# Minibinder design against a bacterial four helix bundle protein

The target is a four helix bundle protein from bacteria.

Target sequence: MTELTEIDERCDAIEECYEFMLGYAGKGFPSDEGSQVRSHLQRALQAISGLAKAAGNLIEKHRLEPAGKYQAFLAVLDRDARDSLAAIELVLAQPTISSQLIDNLNASIHLRALLTDLFLLHGVLTERLSADPIAASS

Starting binder sequence: SSEKKRAEKELRKFVRRTMVIAMGLPNATAERITLGLIAALSPGSEPVHKDLVEWLNDVLPLVRRRAQ

Modelled complex:
């Protein structure tokens, strides 16, 4: 449960960033002065870093089967995570972050792909782990 | 209260997740989903309902621009 809690917290941070970016993209701001866009992007970057490894550790700990299919999907998750980090880091490297730049980031699909990977994986893990909620105590 | 905070967190998570999915759908479908959420949340008087409706109204023009 502690390891699933960590994954939940990381997902929440990424989702909060996506929510903020959708709203920010609609505002028409020419710069990020006075906004929280950079802090949201930095929190997302931290939450994405090591995410595939954290998910893989949980899968291995519980010996989820078929292992090959979990590992294949972890590769998809890891690829989308690395693409998202690269895109976020590029945006954070800019001297200003306009609403248009964030709209372009959102249109690049990397973060949304990562989020939908997480929705699928989290749903699978929640069902598999909650199907046996007390088995570990016996 | 912690029960109210949990319900607010779950509602916000539901709306955010719905929009993550909607932004990957054909624009007309995404617009219908966005408008449907606005209609469902607008009668609510809680701060979270008001916050989410405001946010969805910010997103709606983005959905419409992609449709055009």
């Amino acid at each position: 449960m502690t390891e699933l809690t960590e994954i939940d917290e990381r997902c929440d941070a990424i989702e909060e960033c996506y929510e903020f970016m959708l709203g920010y993209a609609g505002k028409g701001f020419p710069s990020d002065e006075g906004s929280q866009v950079r802090s949201h992007l930095q929190r997302a970057l931290q939450a994405i870093s090591g995410l595939a490894k954290a998910a893989g550790n949980l899968i291995e700990k519980h010996r989820l089967e078929p292992a090959g299919k979990y590992q294949a999907f972890l590769a998809v998750l890891d690829r989308d995570a690395r693409d998202s980090l690269a895109a976020i880091e590029l945006v954070l490297a800019q001297p200003t972050i306009s609403s248009q730049l964030i709209d372009n980031l959102n249109a690049s699909i990397h973060l949304r792909a990562l989020l939908t990977d997480l929705f699928l994986l989290h749903g699978v893990l929640t069902e598999r782990l909650s199907a046996d909620p007390i088995a570990a105590s016996s | 209260s912690s029960e109210k905070k949990r319900a607010e967190k779950e509602l916000r998570k539901f709306v955010r997740r719905t929009m993550v999915i909607a932004m990957g759908l054909p624009n007309a479908t995404a617009e219908r989903i966005t408008l449907g959420l606005i209609a469902a949340l607008s009668p609510g008087s809680e701060p979270v309902h008001k916050d989410l409706v405001e946010w969805l109204n910010d997103v709606l023009p983005l959905v419409r621009r992609r449709a055009q």

All structures and outcomes here are computed rather than measured, so real binding may differ.

## Contacts from helices 1 and 3

The first design applies G24Y+L62D to the starting binder, the initial parent. Binder G24, in helix 1, grazes target R112, while L62, in helix 3, rests against target A25 and G26. The pair is predicted to diminish binding sharply, and no reliable complex emerges. Tyrosine may crowd the interface, or aspartate may suit the small, uncharged patch poorly.

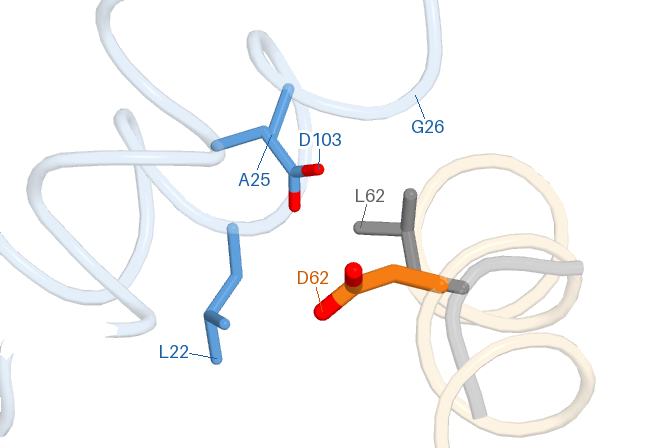
L62D near target L22, A25, G26 and D103, with the old side chain gray, the new one orange and target residues blue. Each close-up shows one of several predicted models, with close polar atoms joined by dashes; only those that persist from model to model count as bonds in the text.

R17I+W55H+V59W alters binder R17, which lies against target F119, and W55 and V59, which meet target L22. W55 also touches target E19 and hydrogen-bonds to its backbone. The modelled interaction gets much weaker, leaving the binder's placement uncertain. Shrinking one helix 3 side chain while enlarging its neighbour may spoil the fit around target L22.

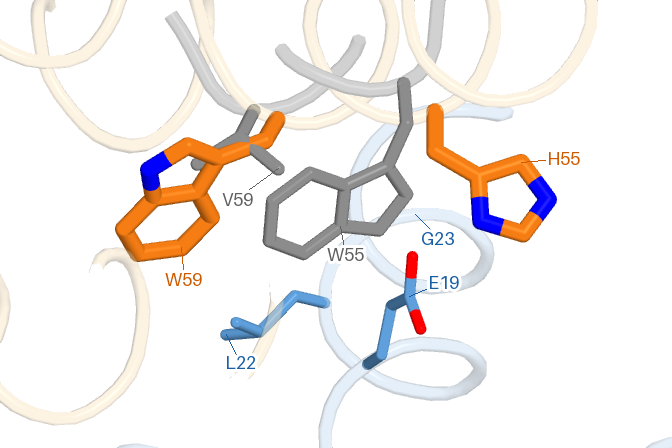
W55H+V59W beside target E19, L22 and G23.

In K9R+F14E+T29V, only binder K9 starts with a steady partner, a salt bridge to target D12. Predicted binding is essentially unchanged, and the parent stays. None of the new residues holds a target contact, suggesting that this bridge is dispensable.

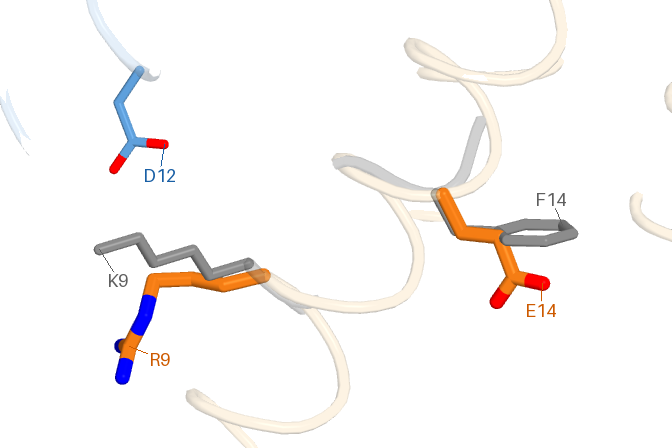
K9R+F14E with target D12.

R16L+R17K+I21Y changes helix 1. Binder R16 lies against target E16 and E19, forming a salt bridge with the latter; R17 touches target F119, and I21 has no lasting contact. The edits are predicted to boost binding, and this design becomes the parent. L16 now meets target E15 and E19, K17 keeps the F119 contact, and Y21 reaches target T116 and F119. Binder K13 also gains a bridge to target E15, and L62 a contact with target L22. Broader nonpolar packing plausibly helps, though no edit can be credited alone.

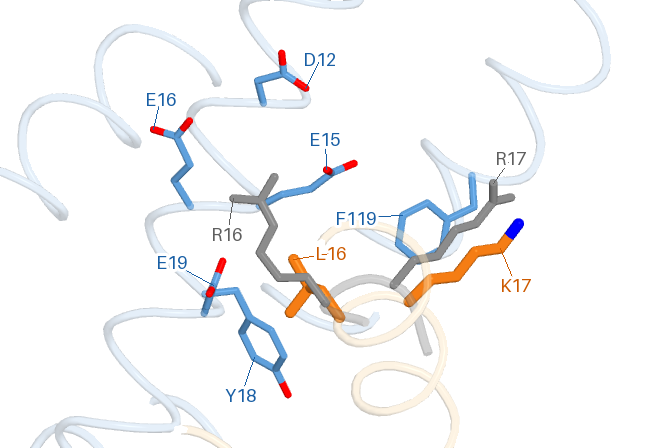
R16L+R17K among target E15, E16, E19 and F119.

K17V+V20D+W55N replaces binder K17 beside target F119, V20 amid target Y18, R112, L115 and F119, and W55 against target E19 and L22. Predicted binding falls steeply, with no dependable arrangement of the chains. Burying a carboxylate among mostly hydrophobic residues is probably costly, as is losing the tryptophan ring.

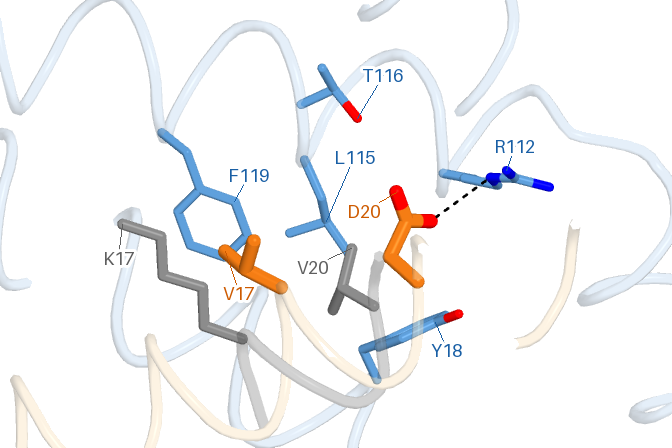
K17V+V20D near target Y18, R112, L115 and F119.

L16K+M23E puts charges where binder L16 touches target E15 and E19 and binder M23 touches target L22. The modelled interaction becomes far weaker, and the binder cannot be placed with confidence. Since position 16 previously accommodated arginine, positive charge alone seems an unlikely cause; losing both nonpolar side chains together may matter more.

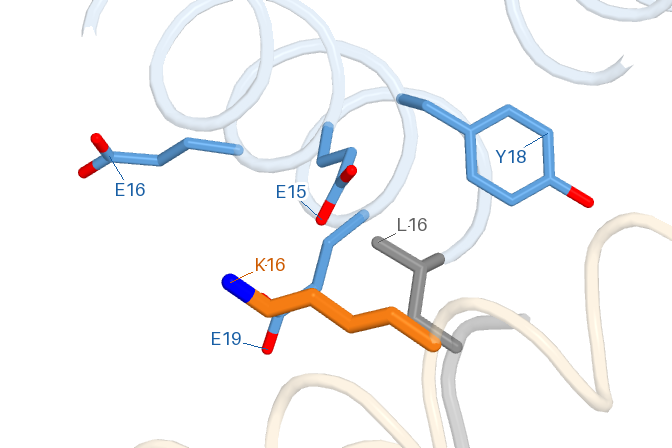
L16K beside target E15, E16, Y18 and E19.

W55Y changes only the binder ring that covers target E19 and L22 and hydrogen-bonds to the E19 backbone. It is predicted to diminish binding. Tyrosine preserves that bond and the E19 packing but meets target G23 instead of L22, suggesting that tryptophan's larger ring is valuable for reaching the leucine.

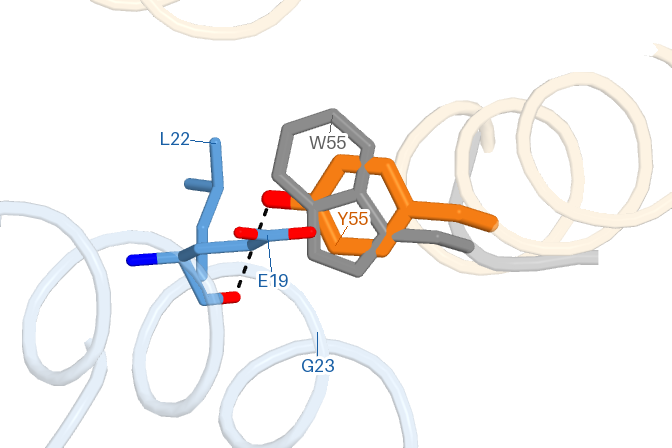
W55Y with target E19, L22 and G23.

## Helix 2 and the face around target E19 and F119

T34I edits a binder helix 2 residue with no regular target partner. The modelled interaction gets stronger, and the edit is carried forward. I34 makes no steady contact either, while binder V20 loses its packing with target R112, and L62 with target L22. These contacts do not explain the gain; isoleucine may support the binder's own fold.

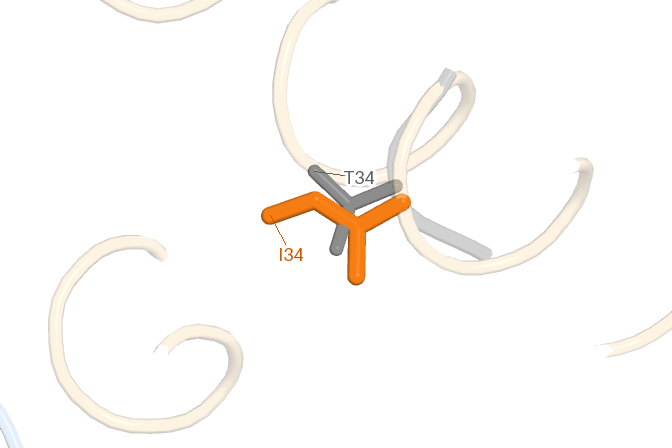
T34I, with no target residue close enough to draw.

L16N+W55S introduces small polar side chains where binder L16 meets target E15 and E19 and W55 meets target E19 and L22. It is predicted to diminish binding greatly. N16 touches and hydrogen-bonds to target E19 but leaves E15, and S55 only brushes E19. Although binder V20 regains target R112, the new contacts apparently cannot replace the lost nonpolar surface.

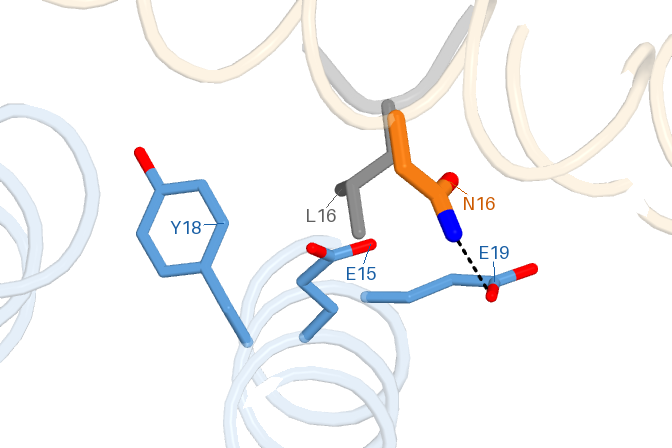
L16N near target E15, Y18 and E19.

K13Y+M23F replaces binder K13, salt-bridged to target D12 and E15, and M23, which leans on target L22. The computed interaction gets weaker. Y13 lies against target E15 and F119, and F23 retains L22. Binder V20 and L62 recover target R112 and L22 respectively, while D58 stops packing against target K27. Losing lysine's charge pairing may outweigh the added packing.

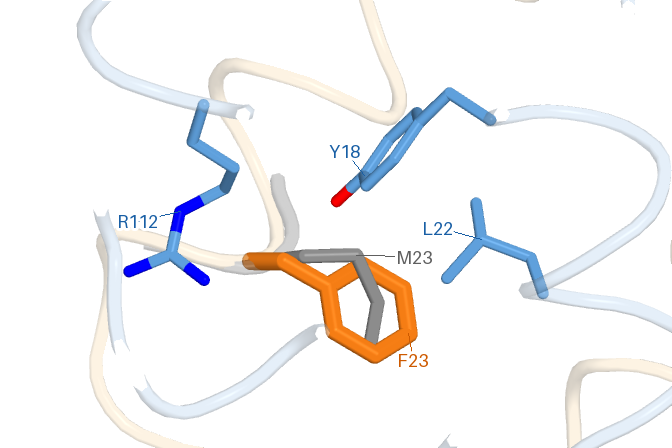
M23F beside target Y18, L22 and R112.

A30L enlarges a helix 2 residue that does not engage the target. Predicted binding holds level, so the parent is retained. L30 also stays out of contact, and a new hydrogen bond involving backbone, between binder Y21 and target R112, brings no evident benefit.

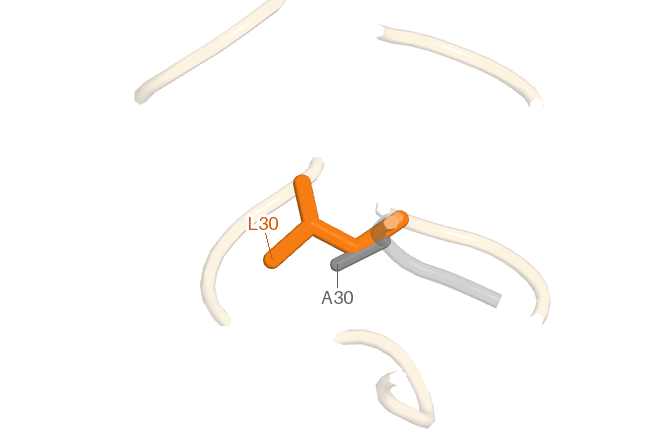
A30L, with no target residue within drawing range.

V20L lengthens the binder side chain nestled against target Y18, L115 and F119. The modelled interaction gets much weaker. L20 keeps those partners and adds target R112, and binder L16 reaches target Y18, but Y21 loses target T116 and F119. Leucine seems too large here, plausibly lifting the neighbouring tyrosine away.

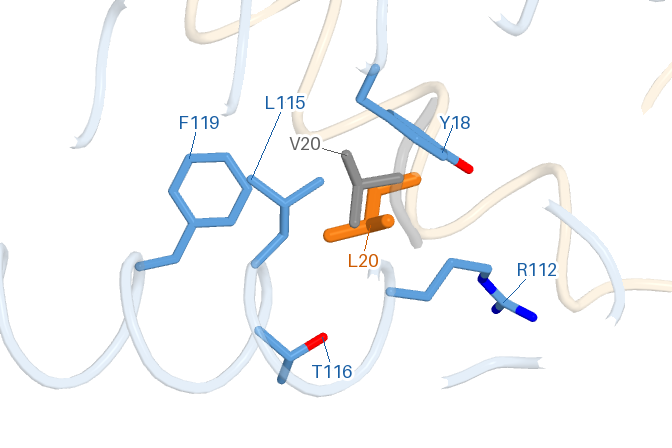
V20L among target Y18, R112, L115, T116 and F119.

## Around target L22, A25 and G26

M19L+T29V+V48F edits a residue in each binder helix, none in sustained contact with the target. The combination is predicted to diminish binding. L19 just skims target L22, and the others remain unengaged. The contacts offer little explanation, though packing within the binder could be disturbed.

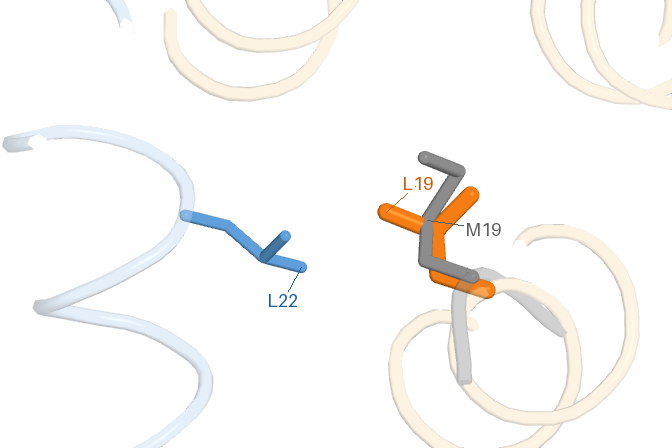
M19L near target L22.

E8A+P61A places alanines in binder helices 1 and 3, at positions lacking steady target partners. The modelled interaction gets stronger, making this the new parent. A8 stays uninvolved, A61 lightly touches target G26, and binder R65 gains a hydrogen bond to the backbone of target A25. Proline interrupts helical hydrogen bonding, so its removal may position helix 3 better, although E8A could also contribute.

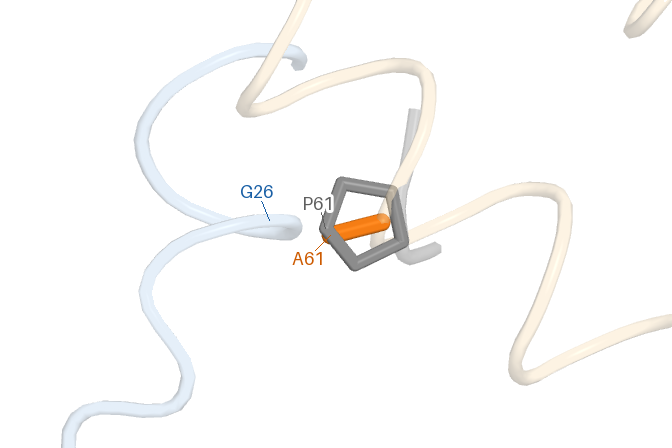
P61A beside target G26.

Y21F+M23E+V59A alters binder Y21, which covers target T116 and F119, and M23 and V59, both against target L22. Predicted binding diminishes. F21 and A59 keep those partners, while E23 leaves L22, touches target Y18 and R112, and hydrogen-bonds to target Y18 and N106. Binder L16 and M19 gain contacts with target Y18, and M19 with L22, but K13 loses its bridge to target D12. The new polar bonds may not repay the cost of stripping water from glutamate.

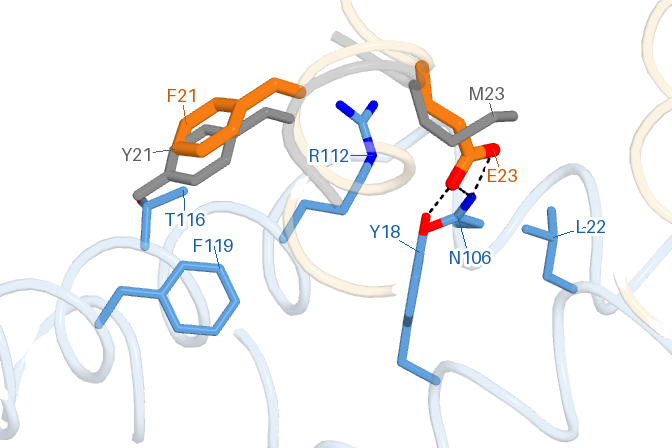
Y21F+M23E with target Y18, L22, N106, R112, T116 and F119.

## The charged rim and its surroundings

R12W+L16A+R66Q replaces binder R12 and R66, salt-bridged to target E19 and D103 respectively, and L16, which rests on target E15 and E19. The design is predicted to diminish binding substantially. W12 and Q66 hydrogen-bond to the same partners, A16 retains only target E19, and the bridges from binder K9 to target D12 and K13 to target E15 disappear. Reduced charge pairing and thinner packing probably combine.

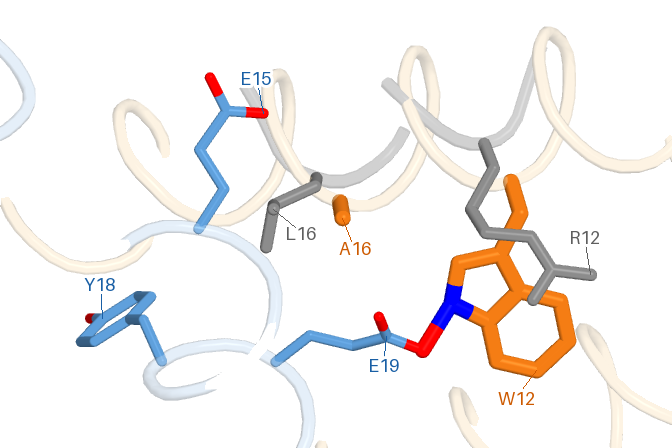
R12W+L16A near target E15, Y18 and E19.

In V20D+W55Y+R65M, binder V20 starts against target Y18, L115 and F119, with a backbone hydrogen bond to R112. W55 covers target E19 and L22, and R65 bonds to the target backbone at A25 and G26. The modelled interaction gets far weaker, yielding no trustworthy complex. W55Y is already unfavorable alone, and a buried aspartate and the loss of arginine's hydrogen bonds may add to the cost.

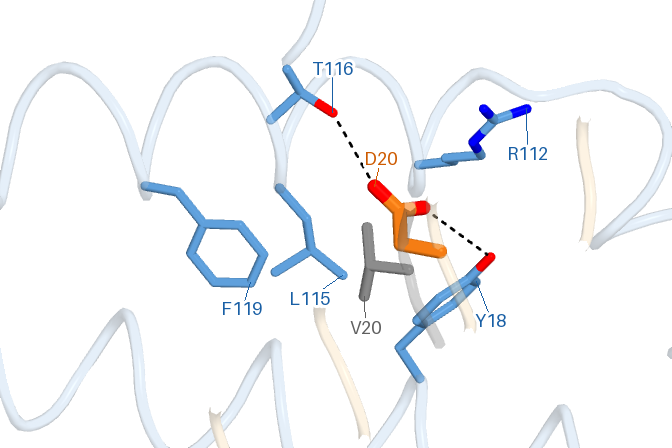
V20D amid target Y18, R112, L115 and F119.

G36E adds a charge at a binder helix 2 position with no persistent target contact. Predicted binding stays about the same, and the edit is not kept. E36 finds no steady partner either, which probably explains the indifference.

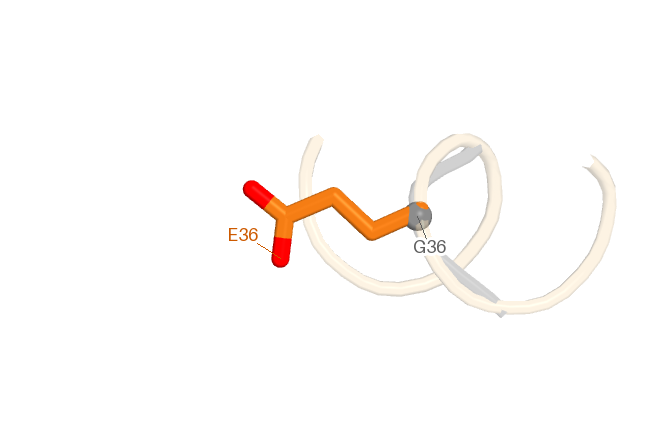
G36E, with no target residue near enough to show.

## The whole interface

The best design carries E8A+R16L+R17K+I21Y+T34I+P61A. Its interface is confidently modelled, and its predicted binding is far stronger than the starting binder's.

Final binder sequence: SSEKKRAAKELRKFVLKTMVYAMGLPNATAERIILGLIAALSPGSEPVHKDLVEWLNDVLALVRRRAQ

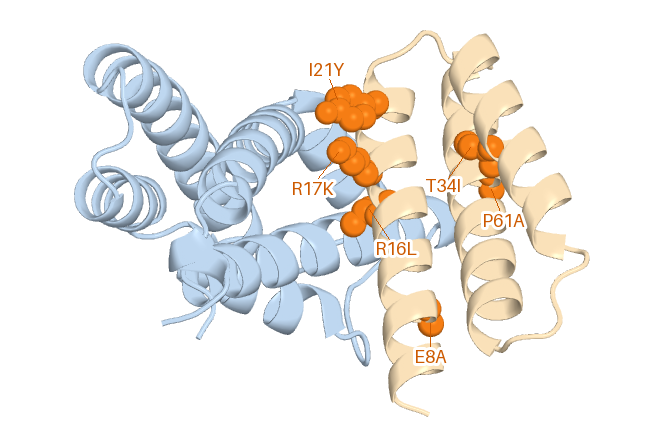
The final complex, with the target pale blue, the binder pale orange and side chains that differ from the start as orange spheres.

The predictions favor a closely fitted, largely nonpolar centre. The clearest preferences are compact valine at binder position 20, against target Y18, L115 and F119, and tryptophan at 55, spanning target E19 and L22. Combined edits support leucine at 16, tyrosine at 21 over target T116 and F119, and hydrophobic M23, V59 and L62 along target L22 and A25.

Around this centre, they favor complementary charges: basic binder residues at 9, 12, 13 and 66 face target D12, E15, E19 and D103, though the bridge from 9 appears optional, and binder D58 pairs with target K27. Binder R65 reaches the target backbone, perhaps helped by a proline-free helix 3, and isoleucine at 34 helps without direct contact. The predictions argue against enlarging or charging position 20, shrinking the ring at 55, making several central side chains polar, or removing several salt bridges at once.